# Side-chain swaps in a minibinder against maltose O-acetyltransferase

A protein surface that mixes lysines with aliphatic and aromatic side chains poses a chemical problem: a partner has to cover the nonpolar groups while leaving the charges paired or exposed to water. The N-terminal helices of maltose O-acetyltransferase present such a surface, which was addressed here with a 72-residue minibinder.

Target sequence: MWTKKKKIYFILYSLTAKWLPESRHSSFFKKTRQFWTKYIISSMGRNVNVEKGAHFTPELSIGNNSGIGIKCELYGKITIGNDVLMGPEVIIYTQNHCTRDKNKSIISQGYDDMKPVSIGNDVWIGRRVMIMPGCKIGNGCVIAAGAVVTKNMPDYTIVGGVPARVLKKRGS

Starting binder sequence: MSKIRFTGATIFEDRDEDGDKRVVAVLKFDDDDGEEIEVPPAFYSDNDEDLELLKRFLRRLVEYLYEVINSD

Predicted starting complex, target first:
């Protein structure tokens, strides 16, 4: 939920701490972004790595030992479990523009209702994966780089492609 | 935010509970409802030159915020 305090923190984060060098260069860059992220988002677990350029909003929850990769864009209500490896430039949407009224321009119709995204535990999200509104990613999933996830993915599967499909079960 | 006034800042160096050095900028605002809002951002470093640079940048940011938020 956006409060006045969170809005101020978010603006200041976006101007400053967001652009500190990548966490691999100093644990203090990592600690600084953790500090700011904790005061912006809904909940944050232990040992969360927030990388350079990460964008997120207050409705984010993220569990222990998880990360937000370099220049990721996380929009709206997103729940991320524990032990999630998120590659660079992942994009997660939770809303679409409304297009239902063909007699109005799309820009004038606003947005559909928010459809939260959930990501389970022990998930690996590859570079430049896009996750569309309302998707539920099961525990233990591996999402191949560049995939576009448009529907729920079952526990312990390897998925890929545009649109993403289950390629095989993990460990088989 | 046209409804918020920036009322002041205190910038200082301290250590957190883990003993790690940081620069803290406690920024103070008043909203239209008369509520005080404090936002204490921090930046971590173990390098004293970086900490001094951060204090200078934060002092300049405070001056900018005062001008931009409180004009009009």
């Amino acid at each position: 939920m956006w409060t006045k305090k969170k809005k101020i923190y978010f603006i200041l984060y976006s101007l400053t701490a967001k652009w500190l060098p990548e966490s691999r260069h100093s644990s203090f860059f990592k600690k600084t972004r953790q500090f700011w992220t904790k005061y912006i988002i809904s909940s944050m677990g232990r040992n969360v790595n927030v990388e350079k350029g990460a964008h997120f909003t207050p409705e984010l929850s993220i569990g222990n030992n998880s990360g937000i990769g370099i220049k990721c864009e996380l929009y709206g209500k997103i729940t991320i479990g524990n032990d999630v490896l998120m590659g660079p430039e992942v994009i997660i949407y939770t809303q679409n523009h409304c297009t239902r009224d063909k007699n109005k321009s799309i820009i004038s119709q606003g947005y559909d209702d928010m459809k939260p995204v959930s990501i389970g535990n022990d998930v690996w999200i590859g570079r430049r994966v896009m996750i569309m509104p309302g998707c539920k990613i099961g525990n233990g999933c591996v999402i191949a780089a560049g995939a576009v996830v448009t529907k729920n993915m079952p526990d312990y599967t390897i998925v890929g492609g545009v649109p993403a499909r289950v390629l095989k079960k993990r460990g088989s | 935010m046209s409804k918020i006034r920036f009322t002041g800042a205190t910038i200082f160096e301290d250590r957190d509970e883990d003993g790690d050095k940081r620069v803290v900028a406690v920024l103070k605002f008043d909203d239209d409802d008369g509520e005080e809002i404090e936002v204490p951002p921090a930046f971590y470093s173990d390098n004293d030159e970086d900490l001094e640079l951060l204090k200078r940048f934060l002092r300049r940011l405070v001056e900018y915020l005062y001008e931009v938020i409180n004009s009009d």

All structures and binding effects described here were predicted by computation, and none was measured. In each round, a script made one or two swaps in the current lead, the best design up to that point, and the variant was compared with that lead. Swapped residues always belong to the binder.

## 1. Ile37 to Met

Swapping Ile37 to Met gave a design that ranked lower than the start. On the third strand, the isoleucine had rested against target Lys4 and Lys5, whereas methionine reached only Lys4. Lysine has a hydrocarbon stem beneath its charge, and a compact, branched side chain may cover two adjacent stems better than a flexible, linear one.

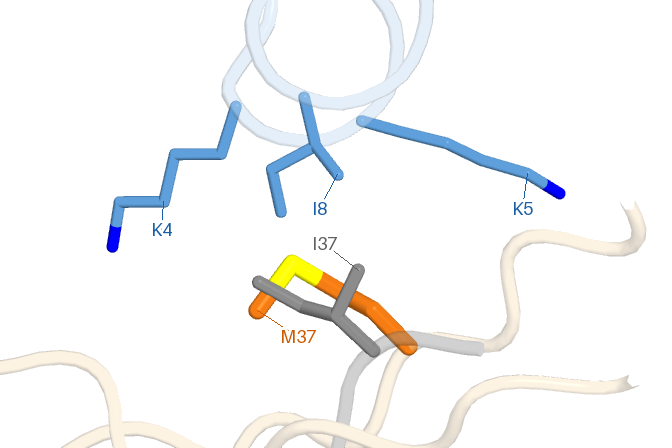
Ile37 to Met beside target Lys4, Lys5 and Ile8, with the old side chain in gray, the new one in orange and target residues in blue. These views use one predicted model apiece and draw its polar contacts as dashes; the text goes by what most predictions agree on, which may be fewer bonds.

## 2. Leu65 to Tyr

Leu65 to Tyr was predicted to be strongly deleterious. The leucine, in the binder's helix, had no persistent contact with the target, yet the variant could not be placed reliably. Lost contacts therefore did not explain the result. A bulky, hydroxyl-bearing ring may have disturbed the binder's own packing.

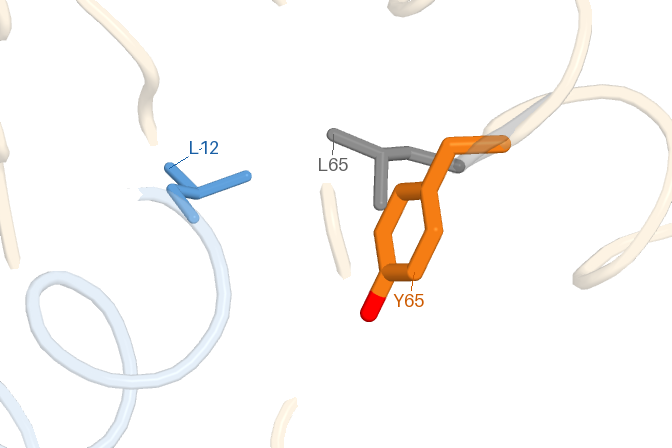
Leu65 to Tyr, shown with target Leu12.

## 3. Phe29 to Arg and Glu38 to Ser

With Phe29 to Arg and Glu38 to Ser, the design ranked far lower, and the start remained the current lead. Phe29, on the second strand, had lain against target Ile8, and Glu38, on the third, had formed a backbone hydrogen bond with target Lys5. No dependable binding geometry emerged for the variant. A charge would plausibly be a poor neighbour for isoleucine, although the two swaps were not tested separately.

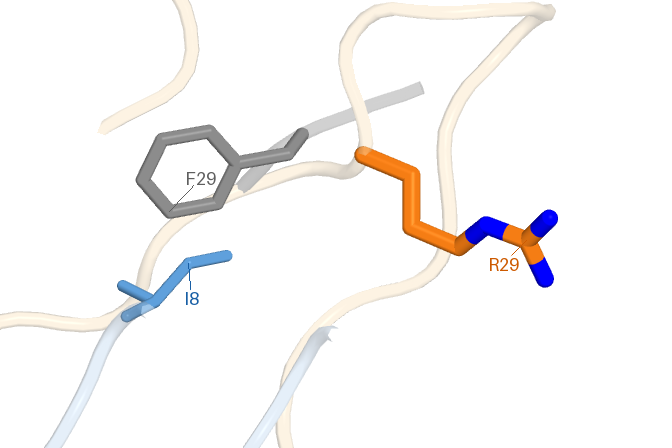
Phe29 to Arg near target Ile8, with the variant superimposed on the earlier pose.

## 4. Lys28 to Arg and Pro40 to Met

The modelled interface improved with Lys28 to Arg and Pro40 to Met, and both were carried forward. Position 28, on the second strand, had no regular target partner before or after. At loop position 40, methionine kept the backbone hydrogen bond to target Tyr9 but gave up proline's nonpolar contact with it. Next door, binder Val39 gained a contact with target Lys5. Removing proline's ring constraint may have let this segment settle, but a contribution from Arg28 could not be excluded.

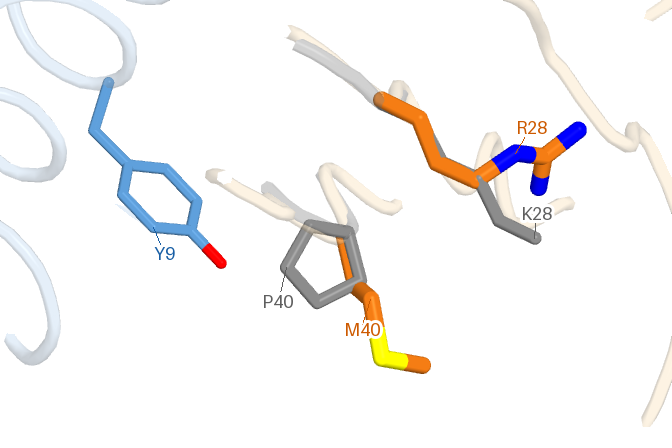
Pro40 to Met and Lys28 to Arg, shown with target Tyr9.

## 5. Leu61 to Val

Leu61 to Val was predicted to destabilize the complex and was dropped. From the binder's helix, leucine had reached target Leu12. Valine, one carbon shorter, made no lasting contact, and binder Asp31 also stopped leaning against target Lys4. The shorter reach probably left a nonpolar patch less well covered, and valine's weaker preference for helices may have added to the cost.

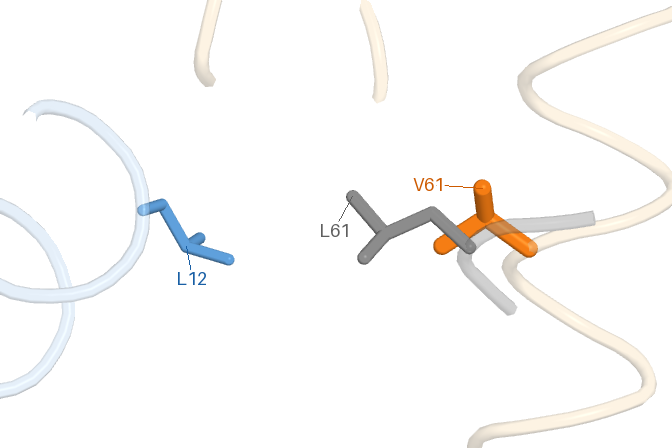
Leu61 to Val, shown with target Leu12.

## 6. Ala42 to Asp and Phe43 to Met

The variant carrying Ala42 to Asp and Phe43 to Met ranked below the current lead. On the fourth strand, Ala42 had touched target Phe35 and made a backbone hydrogen bond to Trp36, while binder Phe43 had nestled among target Thr16, Ala17, Leu20, Thr32 and Trp36.

After the swaps, the binder shifted. Asp42 hydrogen-bonded to target Tyr39, and Met43 met only target Phe35. Binder Glu35 and Ile37 gained contacts with target Lys4 and Ile8, respectively, but binder Asp16 and Asp18 lost their salt bridges to target Lys31. Either the new charge or the missing ring could have displaced the strand.

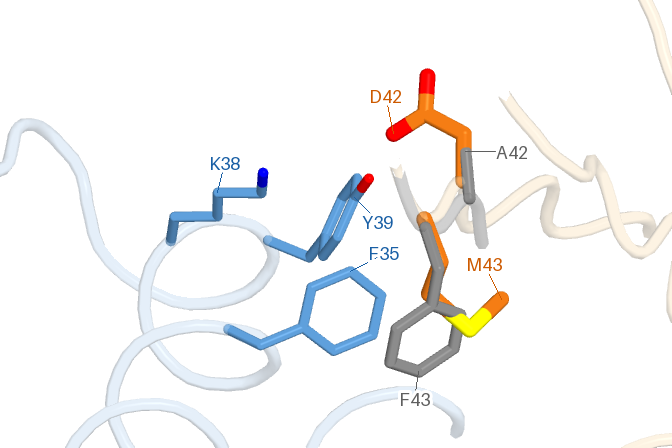
Phe43 to Met and Ala42 to Asp near target Phe35, Lys38 and Tyr39, with the old binder superimposed on the new pose.

## 7. Met1 to Tyr and Asp18 to Tyr

Together, Met1 to Tyr and Asp18 to Tyr were predicted to be deleterious. Both lay in loops. Tyr1 reached target Lys4, where the lead's methionine had no consistent partner, but Tyr18 offered nothing in place of the aspartate's salt bridge to target Lys31. The binder moved, and its Asp16 and Asp20 lost their bridges to that lysine too. New contacts from binder Leu27 to target Leu12 and from binder Glu35 to target Lys4 apparently did not compensate.

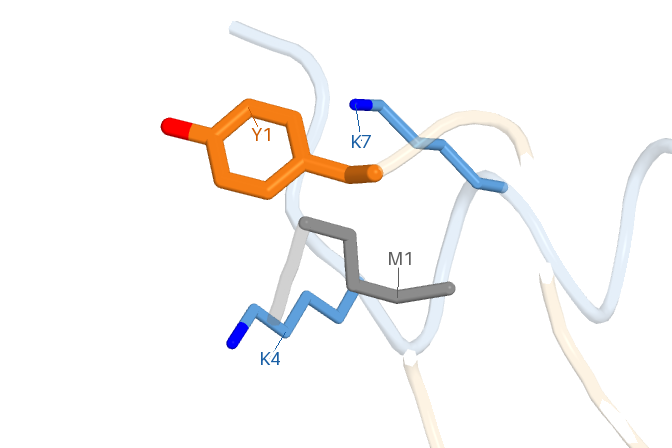
Met1 to Tyr beside target Lys4 and Lys7.

## 8. Ala42 to Phe and Tyr44 to Met

After Ala42 to Phe and Tyr44 to Met, the modelled interface deteriorated sharply. Phe42 preserved alanine's contacts with target Phe35 and Trp36. Tyr44, also on the fourth strand, had spanned target Phe28, Lys31, Thr32 and Phe35, with a backbone hydrogen bond to Thr32. Methionine kept only the first two partners, and binder Phe43 also lost touch with target Thr32. This pattern suggested that the broad tyrosine ring was missed, though added bulk at position 42 may have contributed.

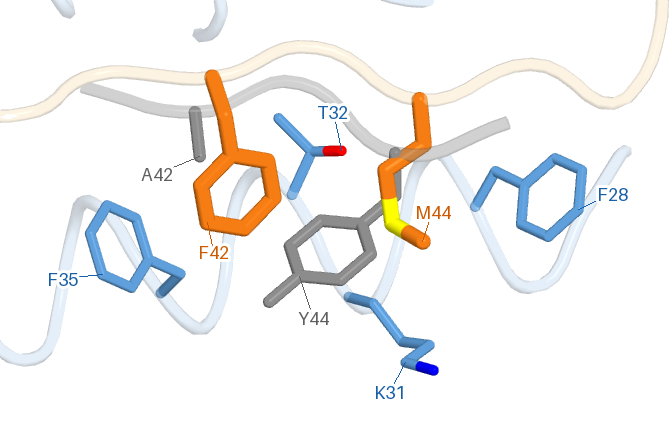
Tyr44 to Met and Ala42 to Phe, shown with target Phe28, Lys31, Thr32 and Phe35.

## 9. Val39 to Thr and Asp46 to Glu

Val39 to Thr, combined with Asp46 to Glu, was predicted to destabilize the complex severely. Val39, on the third strand, had fitted among target Lys5, Ile8 and Tyr9, and the binder's loop residue Asp46 had lain against target Phe28. The variant's placement was too uncertain to assign contacts. Threonine resembles valine in shape but replaces a methyl with a hydroxyl, which may be costly to bury in nonpolar surroundings. This round alone could not apportion the effect.

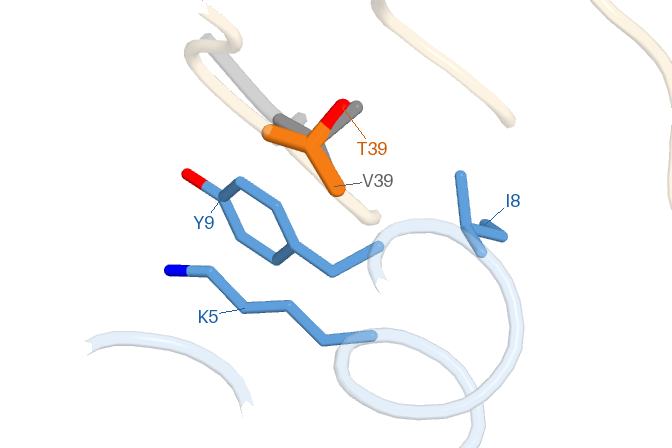
Val39 to Thr, shown with target Lys5, Ile8 and Tyr9.

## 10. Asp20 to Glu and Ile37 to Gly

The design with Asp20 to Glu and Ile37 to Gly ranked far lower. Asp20, on the second strand, had touched target Phe28 and paired with Lys31, while binder Ile37 had covered target Lys4. The model found no convincing arrangement for the new complex. Glycine removes the side chain and tends to loosen strands, and a longer acid might misplace its charge, so both ends of the interface could have suffered.

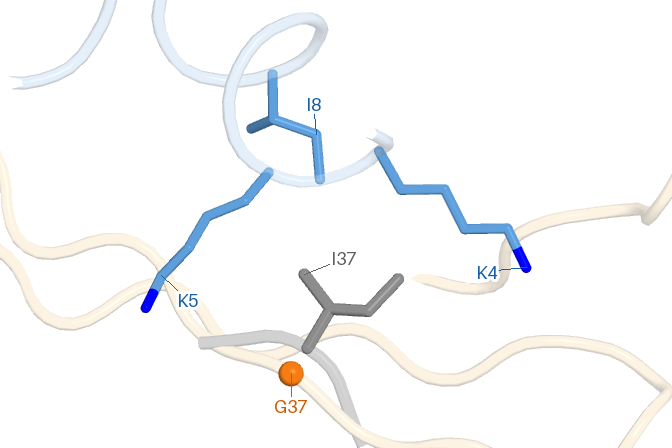
Ile37 to Gly near target Lys4, Lys5 and Ile8, with the variant superimposed on the earlier pose.

## 11. Met40 to Leu and Tyr44 to Leu

With Met40 to Leu and Tyr44 to Leu, the modelled interface deteriorated. Leu40 retained the backbone hydrogen bond to target Tyr9, but Leu44 held none of the tyrosine's contacts. The binder shifted, bringing its Leu27 to target Leu12 and its Glu35 to target Lys4, while its Asp16 and Asp18 parted from target Lys31. As in round 8, a nonaromatic side chain seemed unable to stand in for the flat ring.

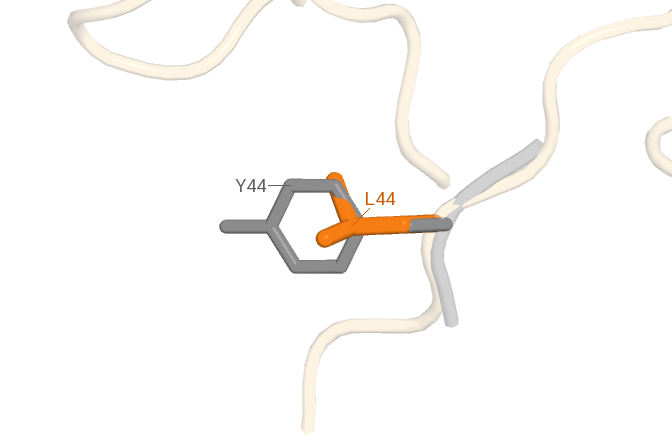
Tyr44 to Leu, with the old binder superimposed on the new pose and no target residue near enough to draw.

## 12. Ser45 to Ala

Ser45 to Ala was predicted to be beneficial, and this variant replaced the round 4 design as the current lead. Both side chains, on the fourth strand, only grazed target Phe28, so the contacts offered no clear explanation. Removing a hydroxyl near an aromatic ring may have lowered the cost of excluding water.

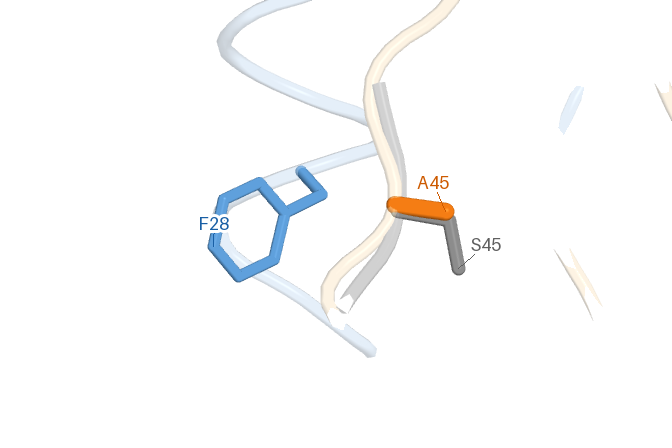
Ser45 to Ala beside target Phe28.

## 13. Phe6 to Val and Asp30 to Glu

Phe6 to Val and Asp30 to Glu were jointly predicted to stabilize the complex, and both were kept. Neither position, on the first and second strands respectively, engaged the target consistently before or after. Elsewhere, binder Glu35 gained a salt bridge to target Lys4, binder Ile37 met target Lys5, and binder Leu65 reached target Leu12. A small adjustment within the binder's fold could account for this, but neither swap could be credited alone.

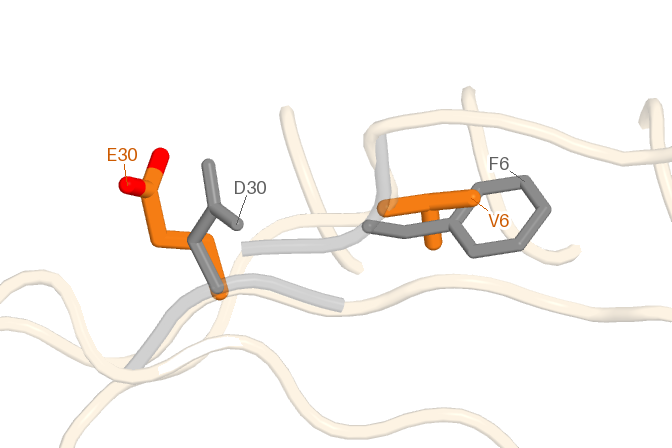
Phe6 to Val and Asp30 to Glu, with no target residue near enough to draw.

## 14. Ala42 to Lys

The single swap Ala42 to Lys ranked far below the current lead. Alanine's contact with target Phe35 and backbone hydrogen bond to Trp36 gave way to a backbone hydrogen bond with target Tyr39. In the displaced binder, Pro41 gained contacts with target Tyr9 and Phe35, but binder Asp16, Asp18 and Asp20 all lost their salt bridges to target Lys31. Aspartate had accompanied a similar shift in round 6, suggesting that charge of either sign suited this position poorly.

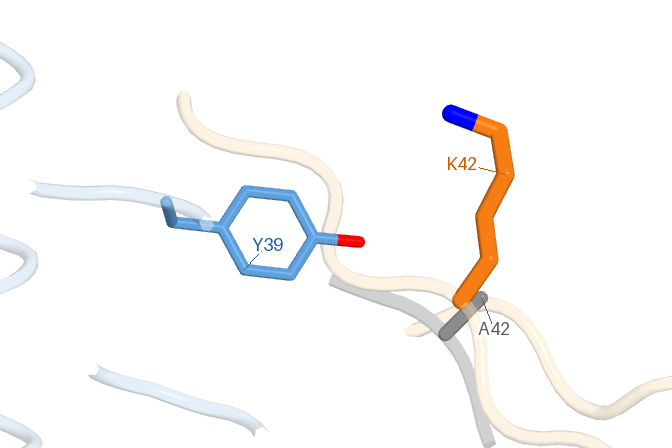
Ala42 to Lys near target Tyr39, with the old binder superimposed on the new pose.

## 15. Asp46 to Glu and Val62 to Ile

The pairing of Asp46 to Glu with Val62 to Ile was predicted to be neutral and was not adopted. Glutamate lay against target Phe28 as aspartate had, and helix position 62 remained without a regular target partner. Binder Pro41 gained a contact with target Tyr9, while binder Leu65 lost its contact with target Leu12. The tolerance of Glu46 here pointed to Val39 to Thr as the likelier cause of the round 9 result.

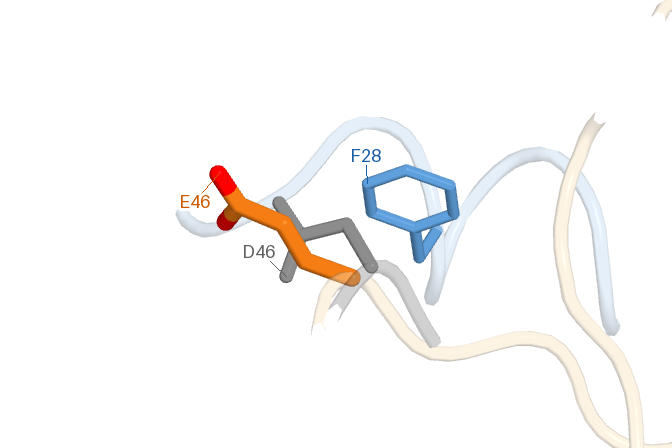
Asp46 to Glu beside target Phe28.

## 16. Ile4 to Leu and Tyr64 to Phe

Ile4 to Leu and Tyr64 to Phe left the ranking essentially unchanged, and the current lead was retained. On the first strand, leucine settled against target Ile8, which isoleucine had only brushed. Neither ring at helix position 64 made lasting contact with the target. Both swaps were conservative, and the closer nonpolar contact brought no evident net gain.

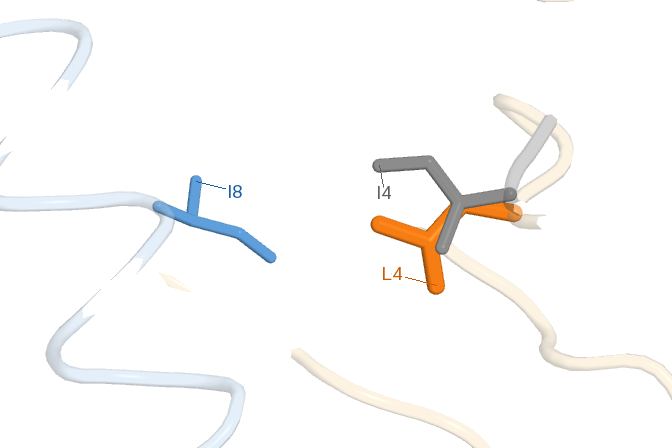
Ile4 to Leu beside target Ile8.

## 17. Phe43 to Leu and Tyr44 to Gln

Swapping Phe43 to Leu and Tyr44 to Gln was predicted to be highly deleterious. Leu43 left the pocket formed by target Thr16, Ala17, Leu20, Thr32 and Trp36 and touched only Phe35. Binder Gln44 kept none of the tyrosine's contacts. The binder slid, breaking the salt bridges from its Asp16, Asp18 and Asp20 to target Lys31. The adjacent rings had probably helped to position this whole end of the interface.

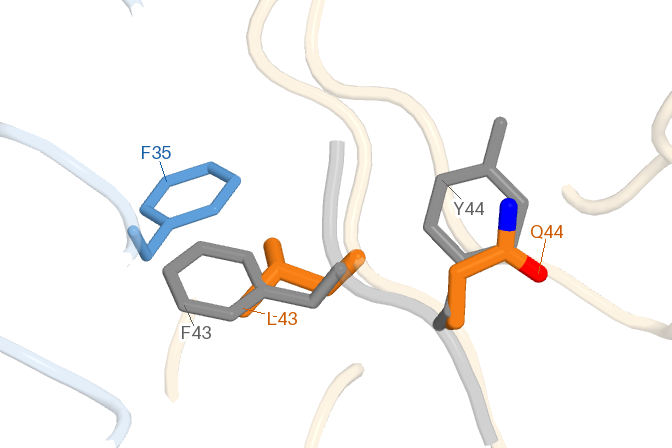
Phe43 to Leu and Tyr44 to Gln near target Phe35, with the old binder superimposed on the new pose.

## The resulting design

The best design came from round 13. It carried Phe6 to Val, Lys28 to Arg, Asp30 to Glu, Pro40 to Met and Ser45 to Ala, ranked far higher than the start, and had a confidently predicted interface.

Final binder sequence: MSKIRVTGATIFEDRDEDGDKRVVAVLRFEDDDGEEIEVMPAFYADNDEDLELLKRFLRRLVEYLYEVINSD

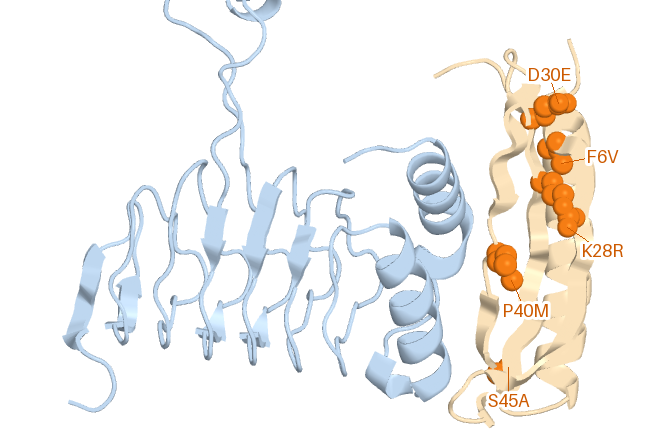
The final complex, with the target in pale blue, the binder in pale orange and side chains that differ from the start as orange spheres.

## What the target wants from a binder

The predictions favored aromatic side chains at binder positions 43 and 44: phenylalanine in the pocket between target Thr16 and Trp36, and tyrosine across target Phe28, Lys31, Thr32 and Phe35. Beside them, small, uncharged alanine suited position 42. The target's first helix was best served by nonpolar binder residues, with Phe29, Ile37 and Val39 around target Ile8 and the nearby lysine stems, and leucines at 61 and 65 near target Leu12. Acids completed the modelled interface, with binder Asp16, Asp18 and Asp20 pairing with target Lys31, and binder Asp31 and Glu35 with target Lys4.

The predictions disfavored losing the rings at 43 and 44, charge at 29 or 42, a hydroxyl at 39, methionine or glycine at 37, valine at 61, and tyrosine at 18 or 65, although several of these inferences rested on paired swaps. The favored swaps left the main contacts in place and lay beside them or away from the target altogether.